The target is lipid A 3-O-deacylase from Rhodobacterales.

Target sequence: MKQFLLTAILALGLTGTAQAQSLILGVGYADFQHNGSRDQGVLSLEYQHTPFWERGRLSARLAGAATVHNNGDFHLGAGVAGEYALDRNWFIEASVLPGLYIEGEDSNTLGSRFEVRSLFGVGYRFDNGNALSLAITHKSNASISDFNPGVNSVLLRFHRSF

Starting nanobody (VHH), numbered sequentially along the chain: QLQLVESGGGLVQAGGSLRLSCTASGRLAIAGWFRQGPGKEREFVASINGSSGSTYYADSVKGRFTISRDNAKNTLYLQMNSLKSEDTAVYYCAKLINAGYERSYYYEDFVDVWGKGTRVTVSS

A model of the two together, with the target as the first chain:
């Protein structure tokens, strides 16, 4: 009895929505410009909600993302993501996710600081609503204190709509 | 280049039925119908998402028109029942881009390829 209910709910959820929300897995590399640090692997998981604003081919969504680097550094941010639909299923994307940057295990203390993730990318959306994009990101302390060189990343991003 | 060719238009009396067809030279994923009446702007009629099977209709045609597709033949259909004089228009088949949200299925801003159009005249 409960298995049938759970299956029916999942089936209704999957069949009842088209292109509502997105989950985005990003993989790539970060370049720490300061002091000649080695390049680091980057893994990102991002959620984008349904658009809260649309005009023509431009849309805006609320987004949240967690990013982890090989050195254990972590960023958790939330903000706004925009997308502009181009012809032939191409698109451009941009987002600004203010959040917390948490330093990894290499520090003797785990500090946190405010940092903003800026993202710009180009992608292709498949017929089923999923997409693939290539993006650059920048994290910095957006003029809140004396500016250090930021962290730049290149991400390959796999978008799944549900 | 994808090409869309409509057929099935013609003259029909009010209350009658007509079936439009649109044959594509390639794969259609999201496709639909728009129409332009005399002296009017082109407007959305119906669309279908071939991946999900979801269909969408303008309020003025809900319950009277049915959109469907035959993937094997790359053909899109519009069954029009209970036709009214205000349904008189040139009907255009259209391929729509997928912008990742539902609004993209309604608006001609998202049309990638247009057909040539087929005329439907509904006499009173």
């Amino acid at each position: 009895m409960k298995q049938f209910l759970l299956t029916a709910i999942l089936a209704l959820g999957l069949t009842g929505t088209a292109q509502a929300q997105s989950l985005i897995l990003g993989v790539g590399y970060a370049d720490f410009q300061h002091n000649g640090s080695r390049d680091q692997g980057v893994l990102s998981l991002e959620y984008q909600h349904t658009p809260f604003w649309e005009r023509g081919r431009l849309s805006a969504r609320l987004a949240g993302a967690a990013t982890v680097h090989n050195n254990g550094d972590f960023h958790l941010g939330a903000g706004v993501a925009g997308e502009y639909a181009l012809d032939r299923n191409w698109f451009i994307e941009a987002s600004v996710l203010p959040g917390l940057y948490i330093e990894g295990e290499d520090s003797n203390t785990l500090g946190s600081r405010f940092e903003v993730r800026s993202l710009f990318g180009v992608g292709y959306r498949f017929d089923n609503g999923n997409a693939l994009s290539l993006a650059i990101t920048h994290k910095s302390n957006a003029s809140i204190s004396d500016f250090n060189p930021g962290v730049n990343s290149v991400l390959l991003r796999f978008h799944r709509s549900f | 280049q994808l090409q869309l060719v409509e057929s099935g238009g013609g003259l029909v009396q009010a209350g009658g039925s007509l079936r439009l067809s649109c044959t594509a030279s390639g794969r259609l994923a999201i496709a639909g119908w728009f129409r332009q009446g005399p002296g009017k702007e082109r407007e959305f009629v119906a669309s279908i998402n071939g991946s999900s099977g979801s269909t969408y209709y303008a309020d003025s045609v809900k319950g009277r028109f049915t959109i469907s597709r035959d993937n094997a033949k790359n053909t899109l259909y519009l069954q029009m029942n209970s036709l009214k004089s205000e349904d008189t228009a040139v009907y255009y088949c259209a391929k729509l881009i997928n912008a990742g949200y539902e609004r993209s299925y309604y608006y001609e801003d998202f049309v990638d390829v247009w057909g040539k159009g087929t005329r439907v005249t509904v006499s009173s």

All structures and binding outcomes here are computed predictions, not laboratory measurements.

## Gly100 to aspartate

The binder's Gly100 only grazes the target's Gln19, Arg61 and Arg125. Would we expect G100D to raise or lower binding relative to its parent, the starting design?

Lower it, most likely. No reliable bound arrangement emerges, so contacts cannot tell us why, though the loop may need glycine's small size or flexibility. Gly100 stays.

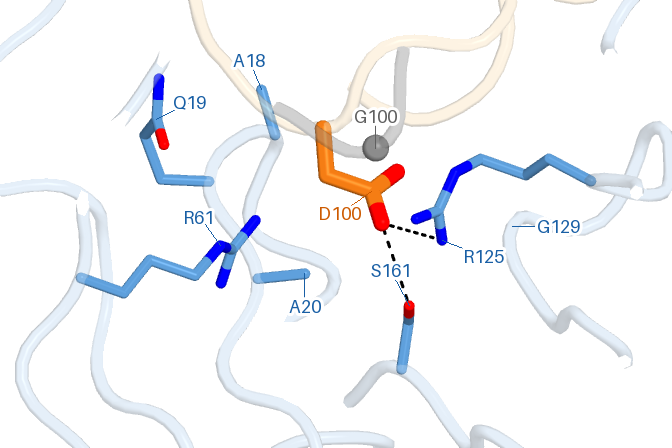
G100D, with the old residue in gray, the new side chain in orange and target residues, including Gln19, Arg61 and Arg125, in blue. The close-ups each come from a single predicted structure, whose polar contacts are dashed; the discussion ignores those that don't recur across predictions.

## Asn98 to threonine

The binder's Asn98 rests against the target's Arg125 and hydrogen-bonds to the backbone of Phe126 and Asp127, while its own backbone bonds to target Asn89. Does N98T gain or lose affinity?

Neither; predicted affinity is about the same. Threonine keeps the Asn89 bond and lies against Arg125 and Asp127, so the two lost bonds seem dispensable here. The parent keeps asparagine.

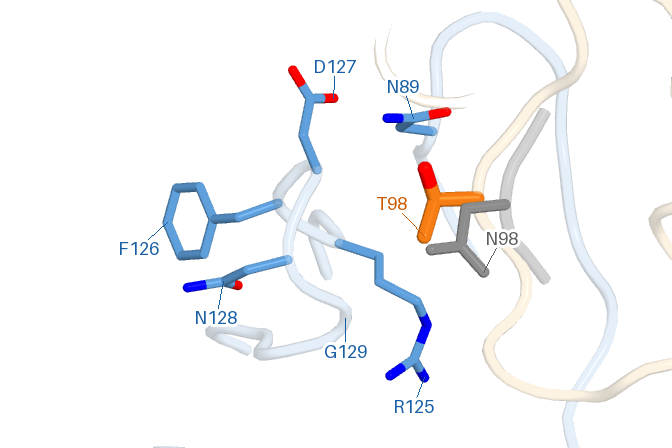
N98T beside the target's Asn89, Arg125, Phe126 and Asp127.

## Asp112 to lysine

The binder's Asp112 sits near another negative charge, the target's Asp87. Is D112K worth synthesizing if we want tighter binding?

No, it is predicted to bind worse. Reversing the charge looks attractive on paper, but the design has no dependable placement on the target, leaving the loss unexplained. Asp112 stays.

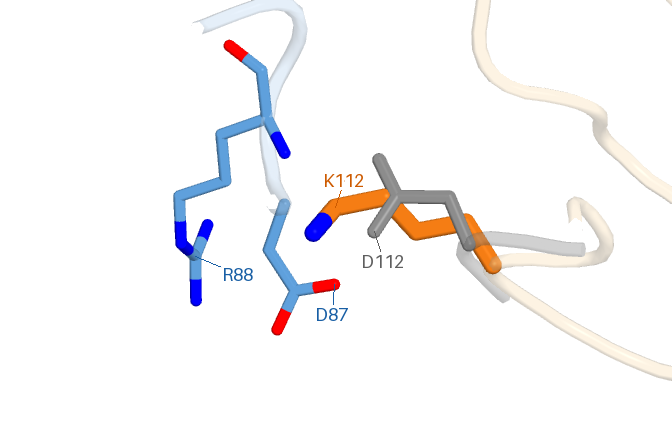
D112K with the target's Asp87 and Arg88.

## Ser51 to threonine

The binder's Ser51 hydrogen-bonds to the backbone of target Asp127. What is your best estimate: does S51T strengthen, weaken or preserve binding?

It roughly preserves it, by this prediction. Threonine trades the bond for contact with target Asn128, perhaps an even exchange. The parent keeps serine.

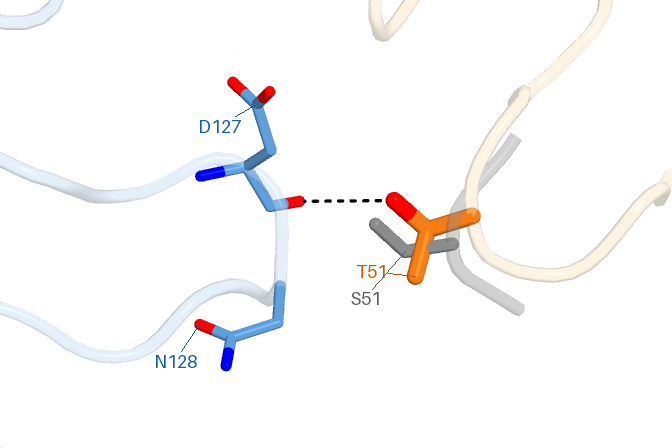
S51T next to the target's Asp127 and Asn128.

## Asn98 to tryptophan

Recall that the binder's Asn98 engages the target's Asn89, Arg125, Phe126 and Asp127. How does N98W look for binding?

Poor; predicted binding deteriorates, and the complex cannot be modelled with confidence. Since threonine is tolerated, the likely trouble is tryptophan's bulk so close to the target's backbone. The change is dropped.

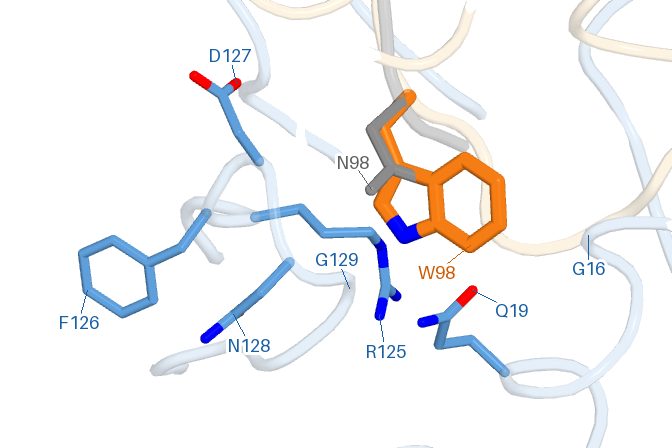
N98W alongside the target's stretch from Arg125 to Gly129.

## Phe110 to leucine

The binder's Phe110 lies against the target's Gly56 and Arg57. Is complex formation favored or disfavored by F110L?

Favored, in the prediction, and this design becomes the parent. Leucine touches the same two residues, and its smaller, nonaromatic side chain may fit this loop better. Elsewhere, binder Tyr101 gains a hydrogen bond to the Gly56 backbone, while binder Asn98 loses its bonds to target Asn89, Phe126 and Asp127.

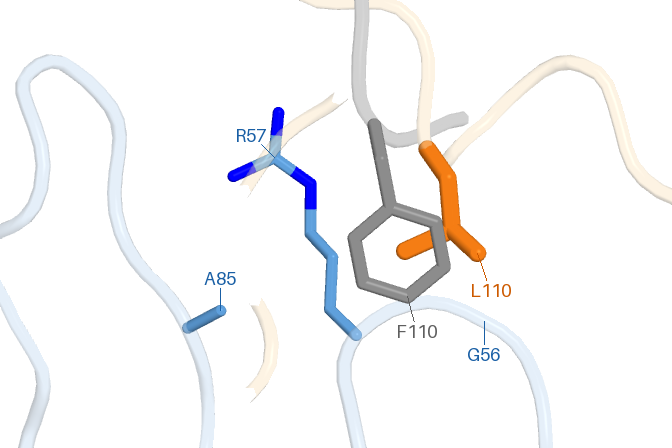
F110L with the target's Gly56, Arg57 and Ala85.

## Ala99 to leucine

The binder's Ala99 lightly brushes the target's Gly56, Ser59, Glu83, Ala85 and Arg125. Should A99L raise or lower binding relative to the new parent?

Raise it, the prediction says, so A99L is carried forward with F110L. Leucine itself only skims Glu83, Ala85 and Arg125, which suggests an indirect effect on how the binder's loop sits. Binder Asn98 regains its bonds to the backbone of target Phe126 and Asp127, and binder Tyr101 now touches target Ala20. Meanwhile, Tyr101 loses its bond to target Gly56, and binder Gly100 loses a backbone bond to target Arg61.

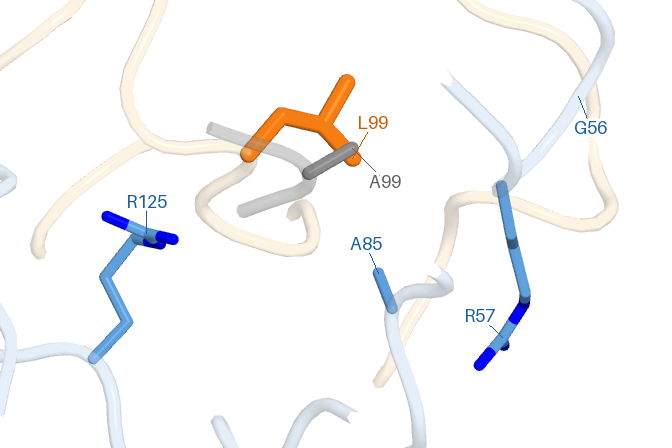
A99L among the target's Gly56, Arg57, Ala85 and Arg125.

## Tyr101 to threonine

The binder's Tyr101 nestles against the target's Ala20, Pro51, Glu54 and Ser59, and hydrogen-bonds to Glu54. Does Y101T gain or lose affinity?

It loses predicted affinity. Threonine retains Ala20 and Pro51 but appears too short to reach Glu54 and Ser59. Binder Arg103 also loses a bond to the backbone of target Gly56. Tyrosine stays.

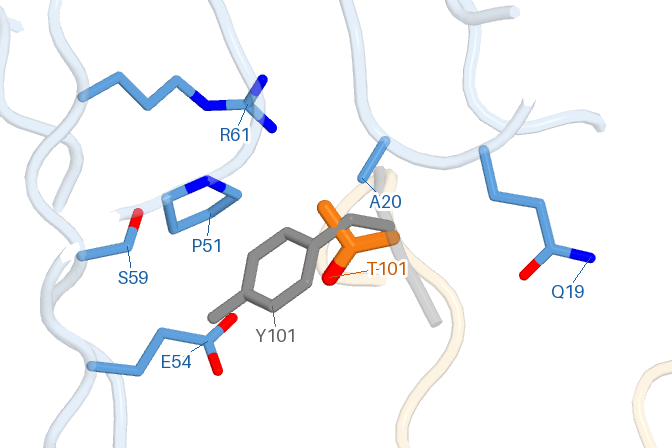
Y101T with the target's Ala20, Pro51, Glu54 and Ser59.

## Tyr101 to aspartate

Take the same binder tyrosine, spanning that patch and bonded to target Glu54. Is Y101D worth making for tighter binding?

No, it is predicted to bind far worse, with no convincing docked structure. Aspartate gives up the ring, as threonine does, and also brings a negative charge toward Glu54, which may explain the larger loss. The parent stands.

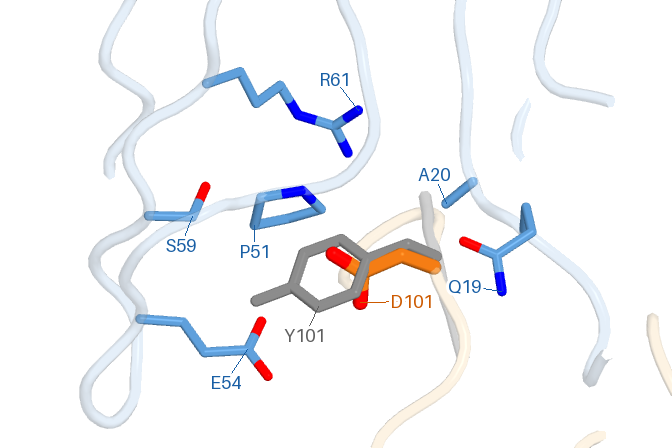
Y101D with the target's Pro51, Glu54, Ser59 and Arg61.

## Ala29 to lysine

The binder's Ala29 rests on the target's Asp127. Would you estimate that A29K strengthens, weakens or preserves binding?

Weakens, by the computed estimate. Lysine touches target Asp127 and Asn128 and bonds to the Asp127 backbone, but forms no salt bridge. Binder Ser51 loses its own bond to that backbone, so the long side chain may displace a neighbor. Alanine stays.

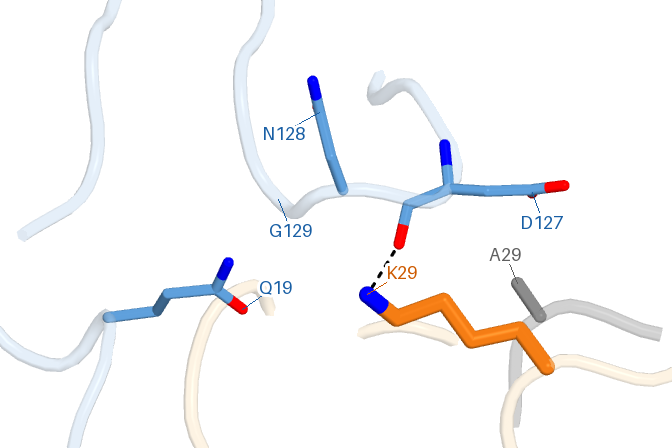
A29K near the target's Asp127, Asn128 and Gly129.

## Asp112 to lysine in a different parent

With F110L and A99L in place, the binder's Asp112 still lies near the like charge of target Asp87. How does D112K look now?

Poor again; predicted binding declines. Lysine hydrogen-bonds to target Asn89 instead of pairing with Asp87, and binder Ser51 loses its bond to the backbone of target Asp127. The change may shift the binder unfavorably, and it is set aside.

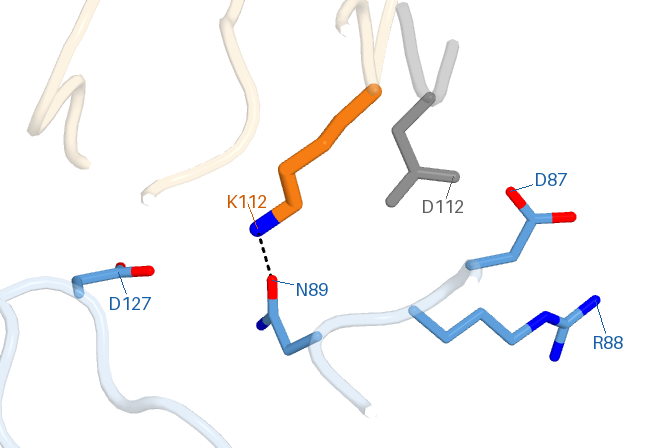
D112K with the target's Asp87, Arg88, Asn89 and Asp127.

## Asn98 to aspartate

In this parent, binder Asn98 touches target Arg125 and bonds to the backbone of Phe126 and Asp127. Does N98D favor or disfavor complex formation?

It strongly disfavors it in the prediction, and no trustworthy complex emerges. Aspartate matches asparagine in size, and threonine sheds those bonds harmlessly in the starting design. That points to charge: a carboxylate probably sits badly beside backbone carbonyls and the acidic Asp127. Asparagine stays.

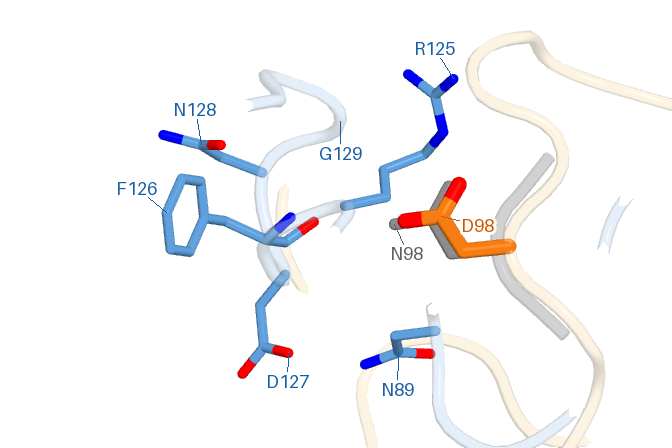
N98D beside the target's Arg125, Phe126 and Asp127.

## Leu110 to tyrosine

The binder's Leu110 leans on the target's Gly56 and Arg57. Would you expect L110Y to raise or lower binding?

Lower it, and by a large predicted margin. The binder's placement becomes uncertain. Phenylalanine already trails leucine here, so a ring may fit awkwardly, and tyrosine's hydroxyl may add crowding or lack a partner. Leucine stays.

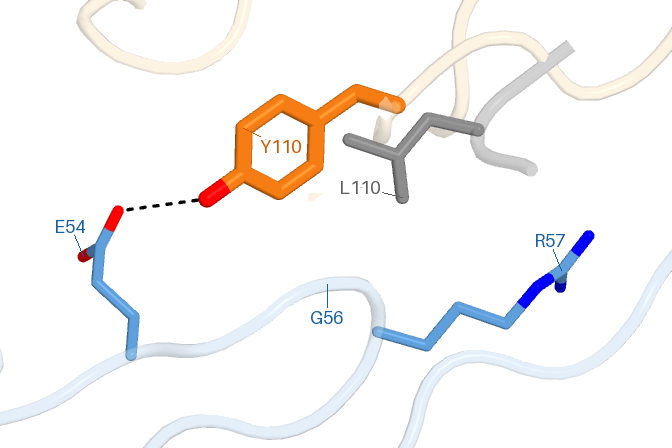
L110Y with the target's Glu54, Gly56 and Arg57.

## Tyr101 to glutamine

The binder's Tyr101 offers both a hydrogen bond to target Glu54 and broad contact with Ala20, Pro51, Glu54 and Ser59. Does Y101Q gain affinity or lose it?

It is predicted to lose it. Glutamine keeps the Glu54 bond but packs only against Pro51, and binder Arg103 no longer rests on Glu54. Together, the replacements suggest that the ring's broad surface matters beyond the bond. Tyrosine stays.

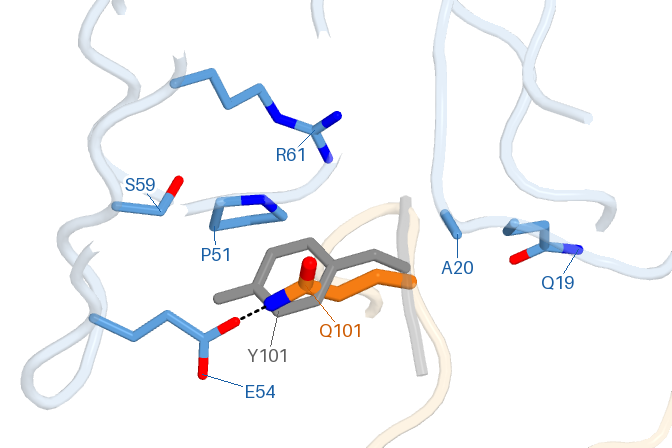
Y101Q among the target's Ala20, Pro51, Glu54 and Ser59.

## Arg27 to histidine

The binder's Arg27 forms a salt bridge with the target's Asp127. Is R27H worth synthesizing for a tighter complex?

Probably not; predicted binding looks about the same. Histidine hydrogen-bonds to Asp127, which may be an adequate substitute, although binder Tyr101 loses contact with target Ser59. The parent keeps arginine.

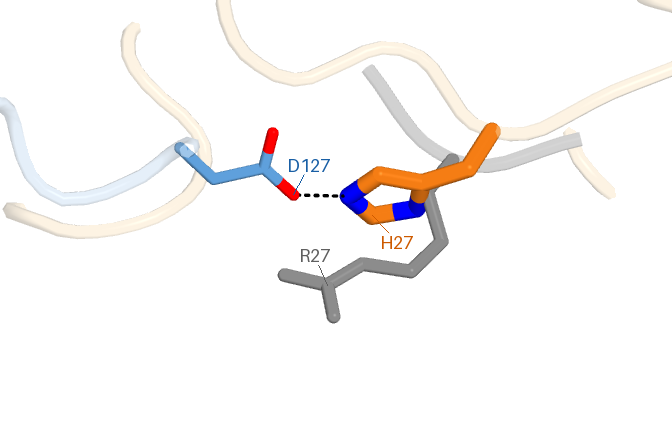
R27H beside the target's Asp127.

## Ile97 to valine

The binder's Ile97 touches target Ala85 in the starting design, but lies against target Arg57 in this parent. By your estimate, does I97V strengthen, weaken or preserve binding?

Strengthens, by this prediction, and the change is kept. Valine settles against Ala85. Being one carbon smaller, it may fit more easily now that binder positions 99 and 110 hold leucine.

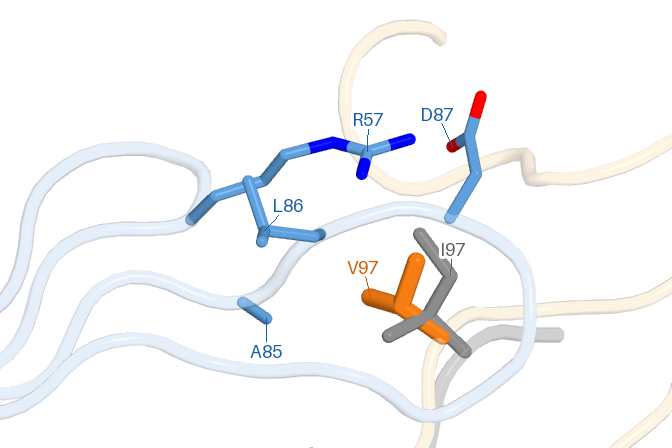
I97V with the target's Arg57, Ala85, Leu86 and Asp87.

## What this target wants

The best-ranked variant carries I97V/A99L/F110L: QLQLVESGGGLVQAGGSLRLSCTASGRLAIAGWFRQGPGKEREFVASINGSSGSTYYADSVKGRFTISRDNAKNTLYLQMNSLKSEDTAVYYCAKLVNLGYERSYYYEDLVDVWGKGTRVTVSS

It is predicted to bind far better than the starting design, with moderate confidence in the modelled interface.

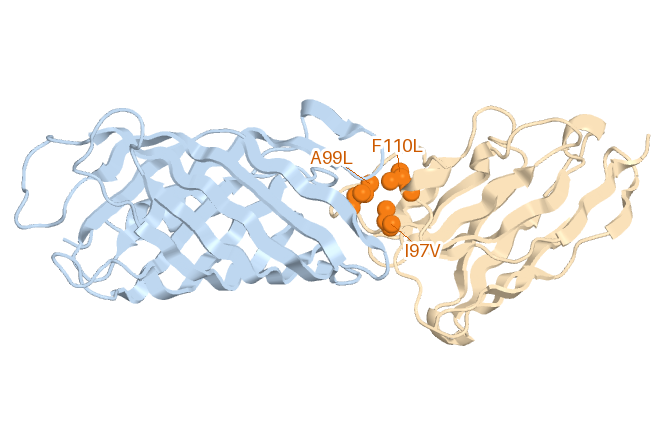
The whole final complex, with the target in pale blue, the binder in pale orange and side chains that differ from the start as orange spheres.

The predictions favor aliphatic side chains of particular sizes on the binder: valine at 97 against target Ala85, leucine over alanine at 99, and leucine over either tested aromatic at 110, against target Gly56 and Arg57. They also favor tyrosine at binder position 101, covering the target's Pro51 and Glu54 patch. In the final model, binder Arg103 forms a salt bridge with Glu54, and the backbones of binder Asp109 and Val111 bond to target Arg57, though no design tests these positions.

Around the target's Arg125 to Asp127, the predictions favor a compact, neutral, polar residue at binder position 98 and alanine over lysine at 29. There is some latitude nearby, with serine or threonine at binder position 51 and arginine or histidine at 27.

On the binder, they disfavor aspartate at 98, 100 and 101, tryptophan at 98, and smaller polar replacements for Tyr101. They also disfavor lysine at 112, as at 29: an acidic neighbor on the target does not ensure that a positive charge improves predicted binding.